# Tuning an antibody Fv against 3-oxoacyl-ACP synthase

Our target was 3-oxoacyl-ACP synthase from the Bacillus cereus group, possibly just one domain of it.

Target sequence: MLEDQNKVNKPILTNASKERIQQSLQQSLQYNEEIFLSYYRNGYLHHLYITVTSIDPGNKSIHCLDAYGSHVQFKFEELIDIK

Starting heavy and light chains, each numbered sequentially: VH: QVQLPESGPRLVKPSETLSLTCSVSGEPVKGKNVNWTWIRQHPGKGLEWIGNIARYDQAIYSPSLKTRLTISIDTSKNQFYLRLNSATAADTAVYYCARVLFLILGPGIGTVVMDVWGQGTTVTVSS VL: DIVMTQSPLSLPVTPGEPASISCRSSQSLLYSEGNNDLDWYLQKPGQSPQLLIYLASNRFSGVPDRFSGSGSGTYFTLKISRVEAEDVGVYYCMQNLQFPYTFGQGTKVEIK

Predicted complex (target, then binder):
């Protein structure tokens, strides 16, 4: 109920932001480093910690473990920021 | 190397809070690629998962215990805790803490395991 | 919840002979091709559980190669090629595909 009232527009990414995201994904994949992902889904920004297990260019997606070790997946288009 | 001794009262009265401590030695409690878990074993029975806590203070609980259960971390003491409110005789068990280690073995191949366990502490809930 | 069912619940063995324990899950544990979130633990008498096998078939560090795991989907097997006296205890399968994590009932392995 309250979540519907707080929907936001999808952020527009700069080229610099896209480069930082790509670099962070590759670093997470290469070194098994946990990263803090912001992603846009269903009208909201969401945040969670992930570790990237694969980058799938064919399906334009990444496969990850979340902070609990559960399997999660994101489309490239959903990725907004990585810290 | 890594050791996880459990401590706390061995006897808890019904309706009181069951409180246990897991002391983490050999690594930081908020370490890389680790979470922490509580597991219990009722007398003569098998293992039951209670809950996990992630290093960012995010906890997830067994649905059967969720309304009574709190798991937390104290970084300054390098410990994590179990609090189970409103104890009953059904909570009598050996309680184990354990490390949840992330294993990433290759592209798309990742899991968690409970690779280090404490020695266990027996808690009896009785009048 | 994913229900884990082990068979047999009691397994008397003779040292030097093979042993086999099965575990069935109420749902598939496959999360990607060839990868199942199924672990095996051993609890020796008077001890805490210890990890033996993860992802259905991978031996954890320090686990003797007489232990092997196999299976996929909903049916899994732990085998001990030649049982030794130190292998006695209760073996548990466990799934960590989804919360709550759930264990099988245990299989008690003991010397005849």
């Amino acid at each position: 109920m309250l979540e519907d009232q707080n929907k936001v527009n999808k952020p527009i990414l700069t080229n610099a932001s896209k480069e930082r995201i790509q670099q962070s994904l590759q670093q997470s994949l290469q070194y098994n480093e946990e990263i803090f992902l912001s992603y846009y889904r269903n009208g909201y920004l969401h945040h969670l910690y992930i570790t990237v297990t694969s980058i799938d260019p064919g399906n334009k997606s990444i496969h990850c473990l979340d902070a609990y070790g559960s399997h999660v997946q994101f489309k490239f288009e959903e990725l907004i920021d990585i810290k | 190397q890594v050791q996880l001794p459990e401590s706390g009262p061995r006897l808890v009265k019904p309706s009181e809070t069951l409180s246990l401590t897991c002391s983490v030695s050999g690594e930081p409690v908020k370490g890389k690629n680790v979470n922490w878990t509580w597991i219990r074993q009722h007398p003569g029975k098998g293992l039951e998962w209670i809950g996990n806590i992630a290093r960012y203070d995010q906890a997830i609980y067994s649905p059967s215990l969720k309304t009574r259960l709190t798991i937390s971390i104290d970084t300054s003491k390098n410990q994590f805790y179990l609090r189970l409110n409103s104890a009953t005789a059904a909570d009598t068990a050996v309680y184990y803490c354990a490390r949840v280690l992330f294993l990433i073995l290759g592209p798309g191949i990742g899991t968690v395991v409970m690779d280090v366990w404490g020695q266990g502490t027996t808690v009896t809930v009785s009048s | 919840d994913i229900v884990m069912t082990q068979s047999p619940l009691s397994l008397p063995v003779t040292p030097g002979e093979p042993a086999s324990i099965s575990c069935r899950s109420s749902q598939s544990l496959l999360y990607s091709e060839g990868n199942n979130d199924l672990d095996w633990y051993l609890q020796k008498p008077g001890q805490s559980p210890q990890l033996l096998i993860y992802l259905a078939s991978n031996r954890f560090s320090g686990v003797p190669d007489r232990f092997s795991g196999s299976g996929s989907g909903t049916y899994f097997t732990l085998k001990i090629s030649r049982v030794e006296a130190e292998d006695v205890g209760v073996y548990y399968c466990m799934q960590n595909l989804q919360f709550p994590y759930t264990f099988g009932q245990g299989t008690k392995v003991e010397i005849k």

Every structure and outcome here came from computational prediction, and no binding was measured in the laboratory.

## Trial 1: heavy G110E

We began with heavy G110E, in CDR-H3, and it ranked worse than the starting design. The glycine had only grazed target L65 and H71, and with glutamate the complex could not be placed reliably. A charged side chain may have been unwelcome beside that leucine.

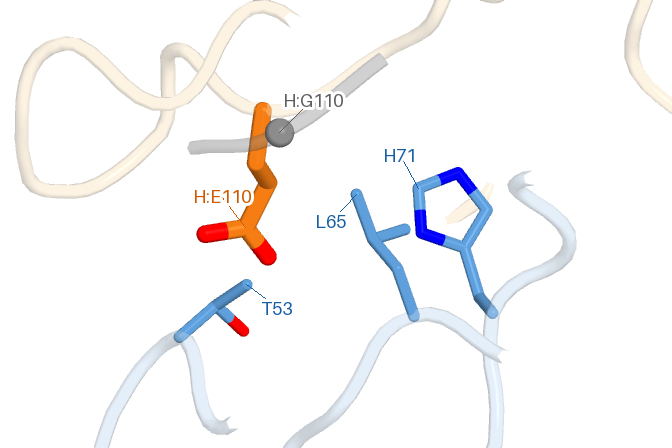
Heavy G110E near target T53, L65 and H71, with the old side chain gray, the new one orange and target residues blue. Throughout, dashed lines are the polar contacts of just the one model drawn; only those that persist from model to model count as bonds in the text.

## Trial 2: heavy R55L

Heavy R55L, in CDR-H2, ranked far worse. The arginine had formed a salt bridge with target E34, which leucine cannot do, and the variant had no dependable binding geometry. That charge pair probably helped anchor the antibody.

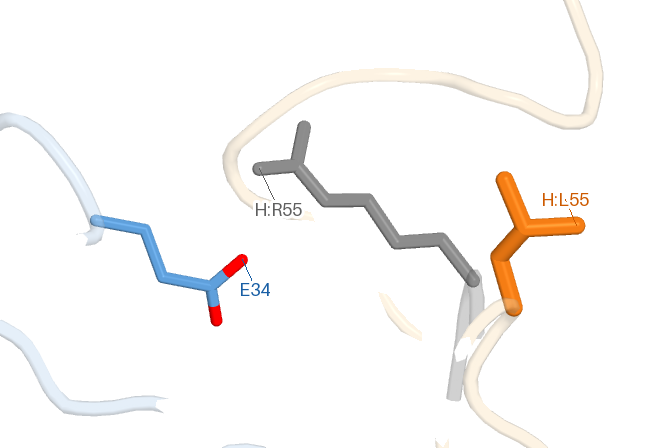
Heavy R55L beside target E34, with the variant laid onto the earlier design's pose.

## Trial 3: heavy R55H, heavy P107L, light Y31Q

Together, heavy R55H, heavy P107L and light Y31Q ranked worse, and the docking was again uncertain. They replaced the arginine paired with target E34, a CDR-H3 proline brushing target T53 and S54, and a CDR-L1 tyrosine resting against target H71. Histidine, shorter and mostly neutral, would be a poor stand-in for arginine, but we cannot assign the blame to one substitution.

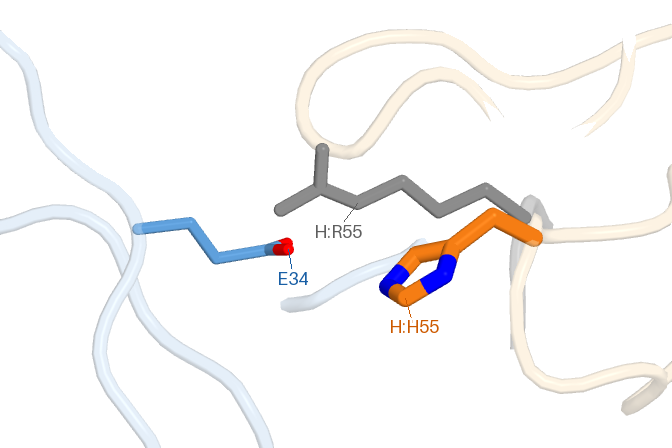
Heavy R55H beside target E34, overlaid on the earlier design's pose.

## Trial 4: light E33P

With light E33P, in CDR-L1, the design ranked better and became the running best. Neither residue kept up any contact with the target, so the contacts did not explain the gain. Proline may have steadied the loop.

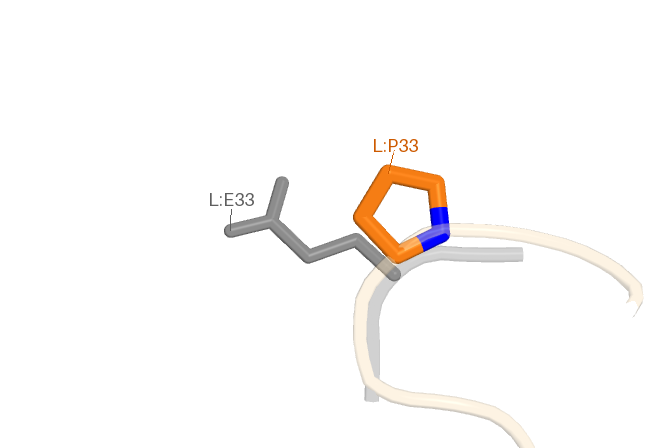
Light E33P, with no target residue near enough to draw.

## Trial 5: heavy G110R

Next came heavy G110R, which ranked far worse. Where glycine had hardly touched, arginine hydrogen-bonded to target N32 and the backbones of target L29 and V52, and lay against target N32 and T53. Its own backbone bonded to target H71, and heavy Q58 gained a bond to target Y68.

Notice that all those contacts did not help. Considering the glutamate too, we might infer that this spot tolerated long, charged side chains poorly.

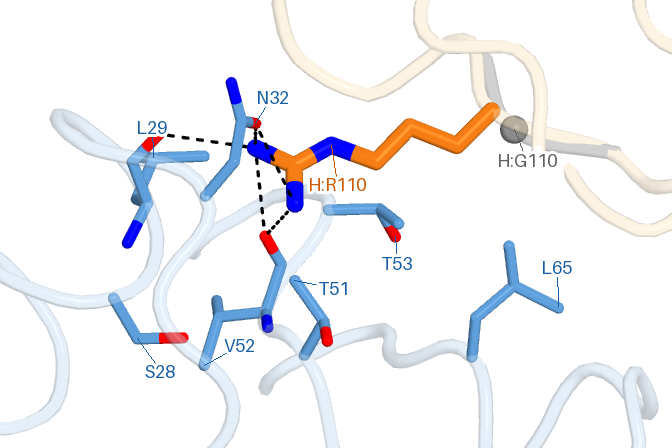
Heavy G110R among target S28, L29, N32, T51, V52, T53 and L65.

## Trial 6: heavy A59S

Heavy A59S, in CDR-H2, ranked about the same and was not kept. A glancing contact with target Y68 became a hydrogen bond, but through the binder's backbone, so the new hydroxyl apparently added little.

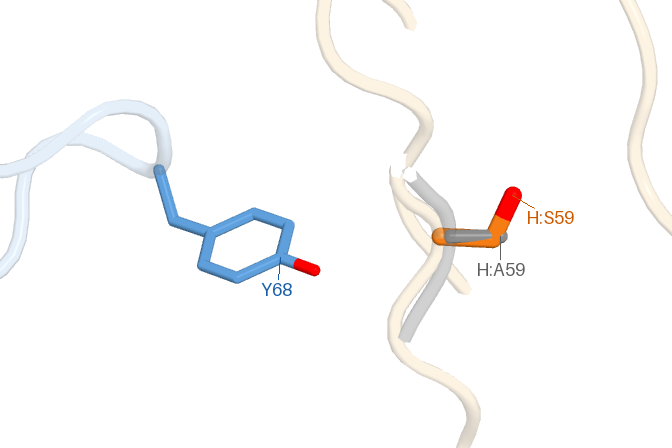
Heavy A59S next to target Y68.

## Trial 7: heavy Y56F, I60L, F102S

The combination of heavy Y56F, I60L and F102S ranked worse. In CDR-H2, heavy F56 stayed against target Y49 but lost the tyrosine's hydrogen bond and packing with target E34, while heavy L60 still met target Y68. In CDR-H3, a ring that had covered target L65 and G69 became a serine that scarcely reached the leucine.

New contacts from heavy N33, N52 and R55 did not compensate. Either the missing hydroxyl or the missing ring could have been costly.

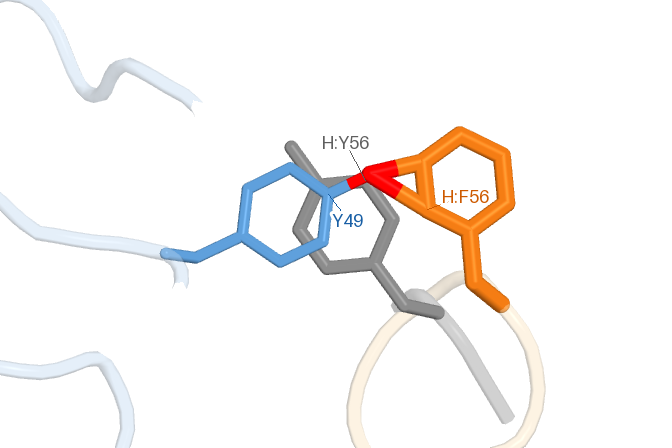
Heavy Y56F beside target Y49, with the old binder laid onto the new pose.

## Trial 8: heavy N35D, heavy R55Y, light Y31S

Heavy N35D, heavy R55Y and light Y31S ranked far worse, leaving no trustworthy arrangement of the complex. The original residues had supplied, respectively, a hydrogen bond from CDR-H1 to the target A67 backbone, the salt bridge to target E34 and packing against target H71. Losing the arginine might have been enough, as it was in trial 2.

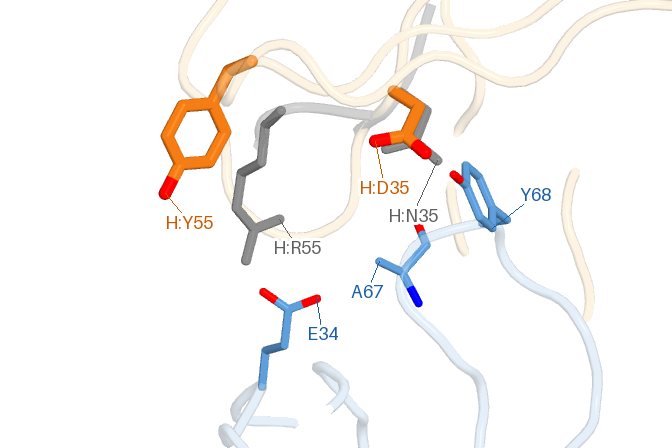
Heavy N35D and R55Y with target E34, A67 and Y68, overlaid on the earlier design's pose.

## Trial 9: heavy N33K, L103V, G110H

Heavy N33K, L103V and G110H ranked better, and all three entered the running best. In CDR-H1, an asparagine that had just brushed target N32 gave way to a lysine that hydrogen-bonded to target T51. Heavy 103 made no lasting contact before or after.

Heavy H110 hydrogen-bonded to target T53 and H71 and nestled against both, along with target L65. Nearby, heavy F102 gained contact with target A67 and Y68, and heavy I104 traded target T51 for L65. A compact, largely neutral ring may have suited this partly polar strand surface where glutamate and arginine had not, though histidine was never tested alone.

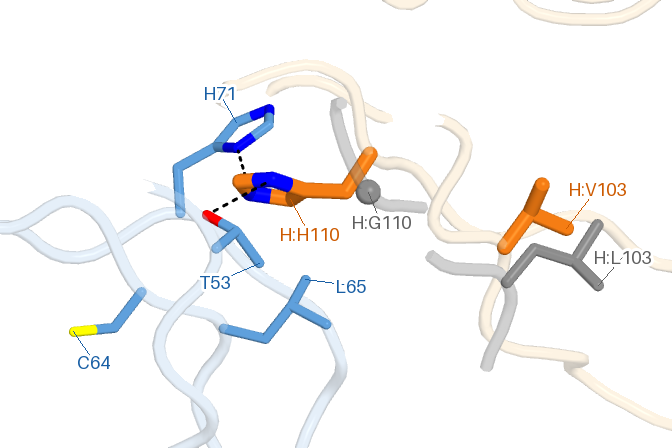
Heavy G110H and L103V with target T53, C64, L65 and H71.

## Trial 10: heavy Y56H

On its own, heavy Y56H ranked better, giving us a new running best. Histidine kept the hydrogen bond to target E34 and the packing against target E34 and Y49, while letting go of target A67. The heavy A59 backbone gained a bond to target Y68, but heavy F102 lost touch with target A67 and heavy G108 lost its backbone bond to target T53.

Perhaps the smaller ring fitted more comfortably while still donating a hydrogen bond, something phenylalanine could not offer.

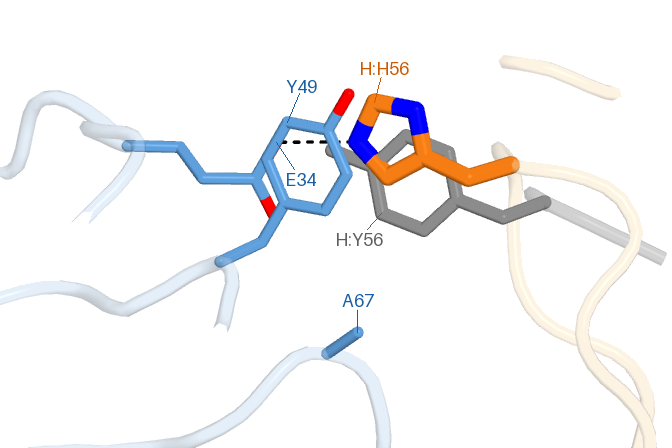
Heavy Y56H with target E34, Y49 and A67.

## Trial 11: heavy A59S

In this newer background, heavy A59S ranked level with the running best and was set aside. Alanine already made the backbone hydrogen bond to target Y68, and serine merely preserved it.

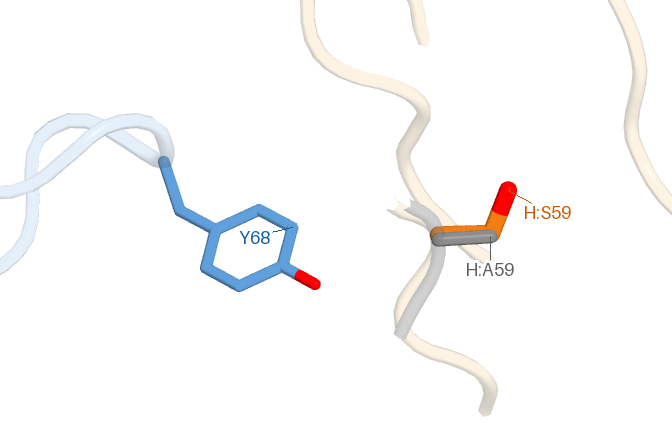
Heavy A59S alongside target Y68.

## Trial 12: heavy K33R, light D37E, light L97V

Heavy K33R, light D37E and light L97V looked conservative but ranked worse. The arginine retained the lysine's packing against target N32 and the bond to its backbone, but not the bond to target T51. Light E37, in CDR-L1, still hydrogen-bonded to target H71 without nestling against it, and light V97, in CDR-L3, lost a faint contact there.

Light Y31 also lost hydrogen bonds to target H63 and Q73, and heavy I104 left target T53, although heavy G108 and H110 gained backbone bonds. Side-chain length may have mattered even with charge preserved.

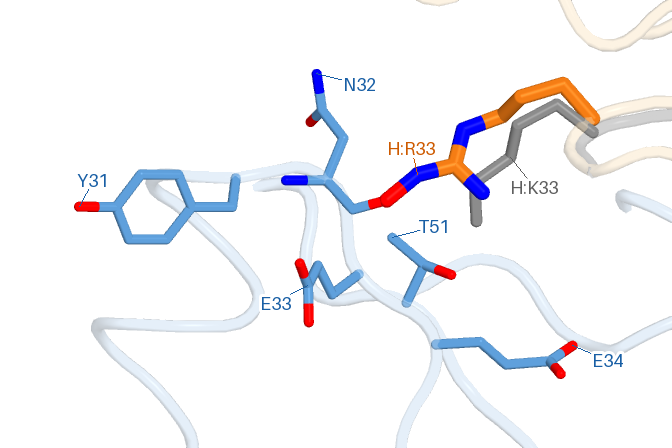
Heavy K33R with target Y31, N32, E33, E34 and T51.

## Trial 13: light L97F

Light L97F left the ranking essentially unchanged, so leucine stayed. It had only skimmed target H71, and the larger ring found no stable contact.

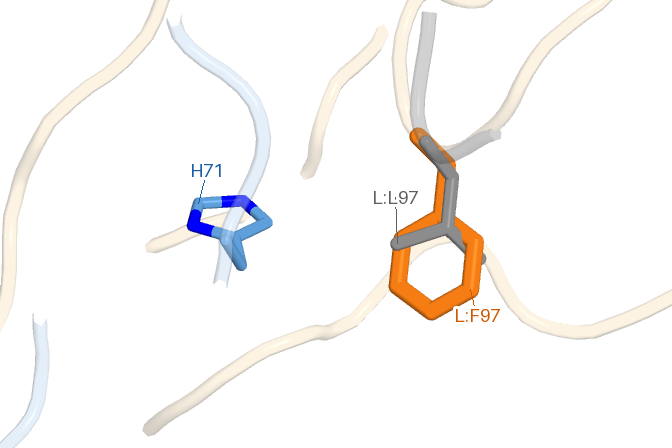
Light L97F near target H71.

## Trial 14: heavy K33N

Restoring the original residue with heavy K33N ranked worse. The hydrogen bonds to target T51 and the target N32 backbone disappeared, leaving a slight touch on the latter residue. A new bond from heavy N35 to the target Y68 backbone did not make up for them. Here the lysine's contribution was isolated, and its reach was a likely reason.

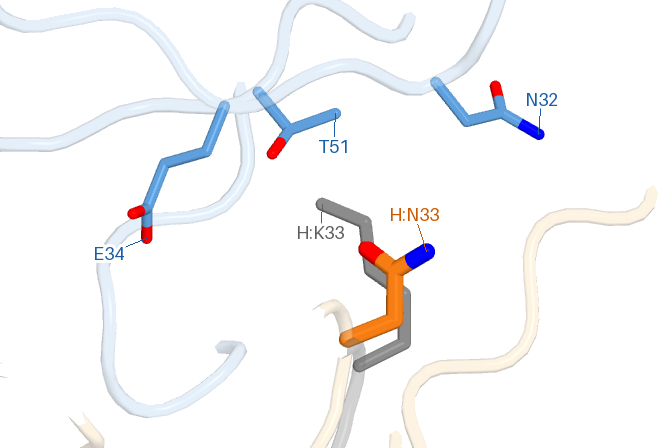
Heavy K33N with target N32, E34 and T51.

## Trial 15: light N35L

Light N35L, in CDR-L1, made no real difference to the ranking and was not adopted. Its marginal contact with target H71 vanished. Light Y31 lost its bonds to target H63 and Q73, while heavy G108 regained its backbone bond to target T53, possibly an even exchange.

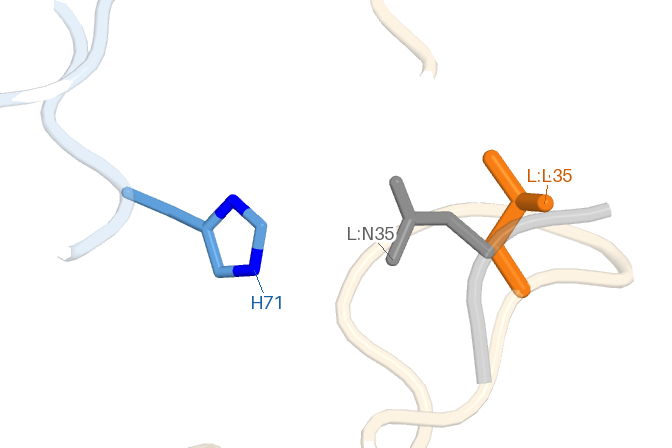
Light N35L near target H71.

## Trial 16: heavy A54N, I60V, L101K

Heavy A54N, I60V and L101K ranked better and were carried forward together. In CDR-H2, heavy N54 still lay against target A67 and Y68, and heavy V60 against target Y68. Heavy 101, in CDR-H3, stayed out of regular contact.

The changes came around them. Heavy N35 moved its hydrogen bond from the target A67 backbone to that of Y68 and settled against that tyrosine, and heavy F102 regained target A67. Heavy K33 lost its bond to target T51, and heavy Q58 left target Y68. The target loop may have been seated better, but no single substitution could take the credit.

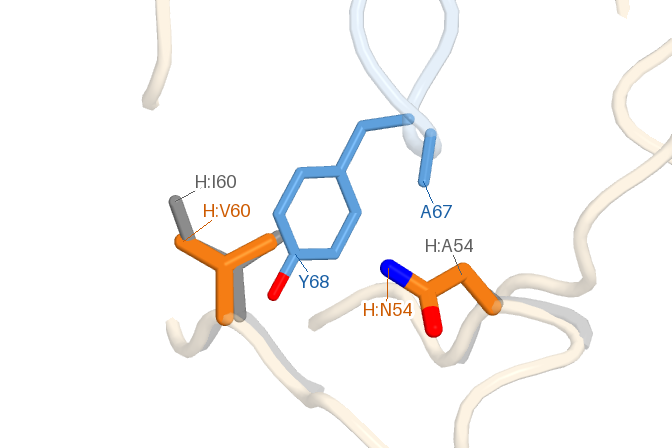
Heavy A54N and I60V with target A67 and Y68.

## Trial 17: heavy N54L, heavy G106R, light L97P

With heavy N54L, heavy G106R and light L97P, the design ranked far worse. Heavy L54 still met target A67 and Y68, heavy R106 lost the glycine's slight contact with target T53, and light P97 pressed against target G69, S70 and H71. Heavy N35 shifted from target Y68 back to A67, and heavy H56 lost its packing against target E34. Removing a glycine and adding a proline could have strained both CDR3 loops, but the cause remained unresolved.

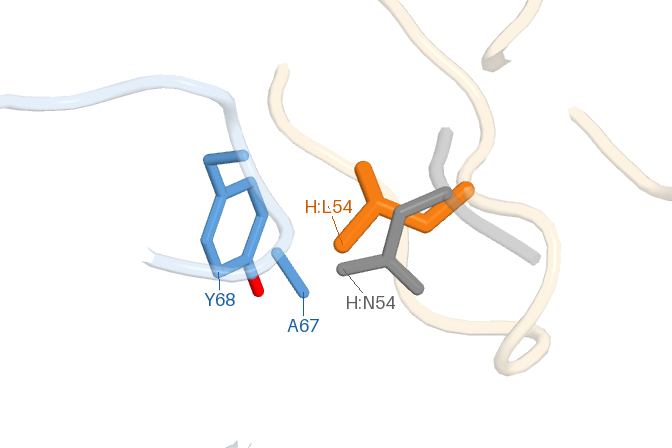
Heavy N54L with target A67 and Y68.

## Trial 18: heavy N54R

Heavy N54R ranked far worse. Asparagine had sat against target A67 and Y68, whereas the arginine variant could not be docked with any certainty. Since alanine and asparagine were accommodated and the leucine variant also fell, limited room seemed a plausible explanation.

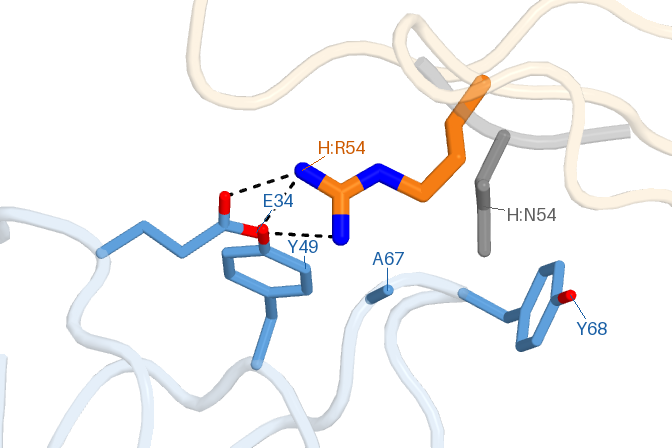
Heavy N54R with target E34, Y49, A67 and Y68.

## The resulting design

The overall best came from trial 16. It ranked far better than the start and had a confidently predicted interface. It carried light E33P and heavy N33K, A54N, Y56H, I60V, L101K, L103V and G110H.

Final sequences: VH: QVQLPESGPRLVKPSETLSLTCSVSGEPVKGKKVNWTWIRQHPGKGLEWIGNINRHDQAVYSPSLKTRLTISIDTSKNQFYLRLNSATAADTAVYYCARVKFVILGPGIHTVVMDVWGQGTTVTVSS VL: DIVMTQSPLSLPVTPGEPASISCRSSQSLLYSPGNNDLDWYLQKPGQSPQLLIYLASNRFSGVPDRFSGSGSGTYFTLKISRVEAEDVGVYYCMQNLQFPYTFGQGTKVEIK

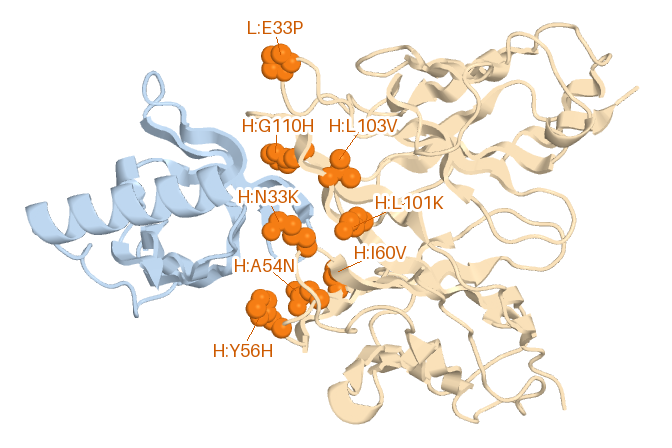
The whole final complex, with the target pale blue, the binder pale orange and side chains that differ from the start as orange spheres.

## What this target wants

So what should you take away? At target E34, the predictions favored a salt bridge from heavy R55 and a hydrogen-bonding ring at heavy 56, with histidine ahead of tyrosine. Beside target N32, they preferred lysine to asparagine at heavy 33. The target loop from A67 to G69 was held by modestly sized heavy N35, N54, V60 and V112, the backbone of heavy A59, and the aromatic heavy F102 and light F99.

Along the target strands, the best model placed hydrophobic heavy I104 and the compact polar ring of heavy H110 against target T53 and L65. Heavy H110, light D37 and light Y31 surrounded target H71, with the tyrosine also bonding to target H63 and Q73. Many of these residues were never varied alone, so their individual importance remained uncertain. Away from direct contact, proline was favored at light 33.

The predictions argued against replacing heavy R55, putting glutamate or arginine at heavy 110, or adding bulk beyond asparagine at heavy 54. Extra contacts alone were no guarantee of better predicted binding.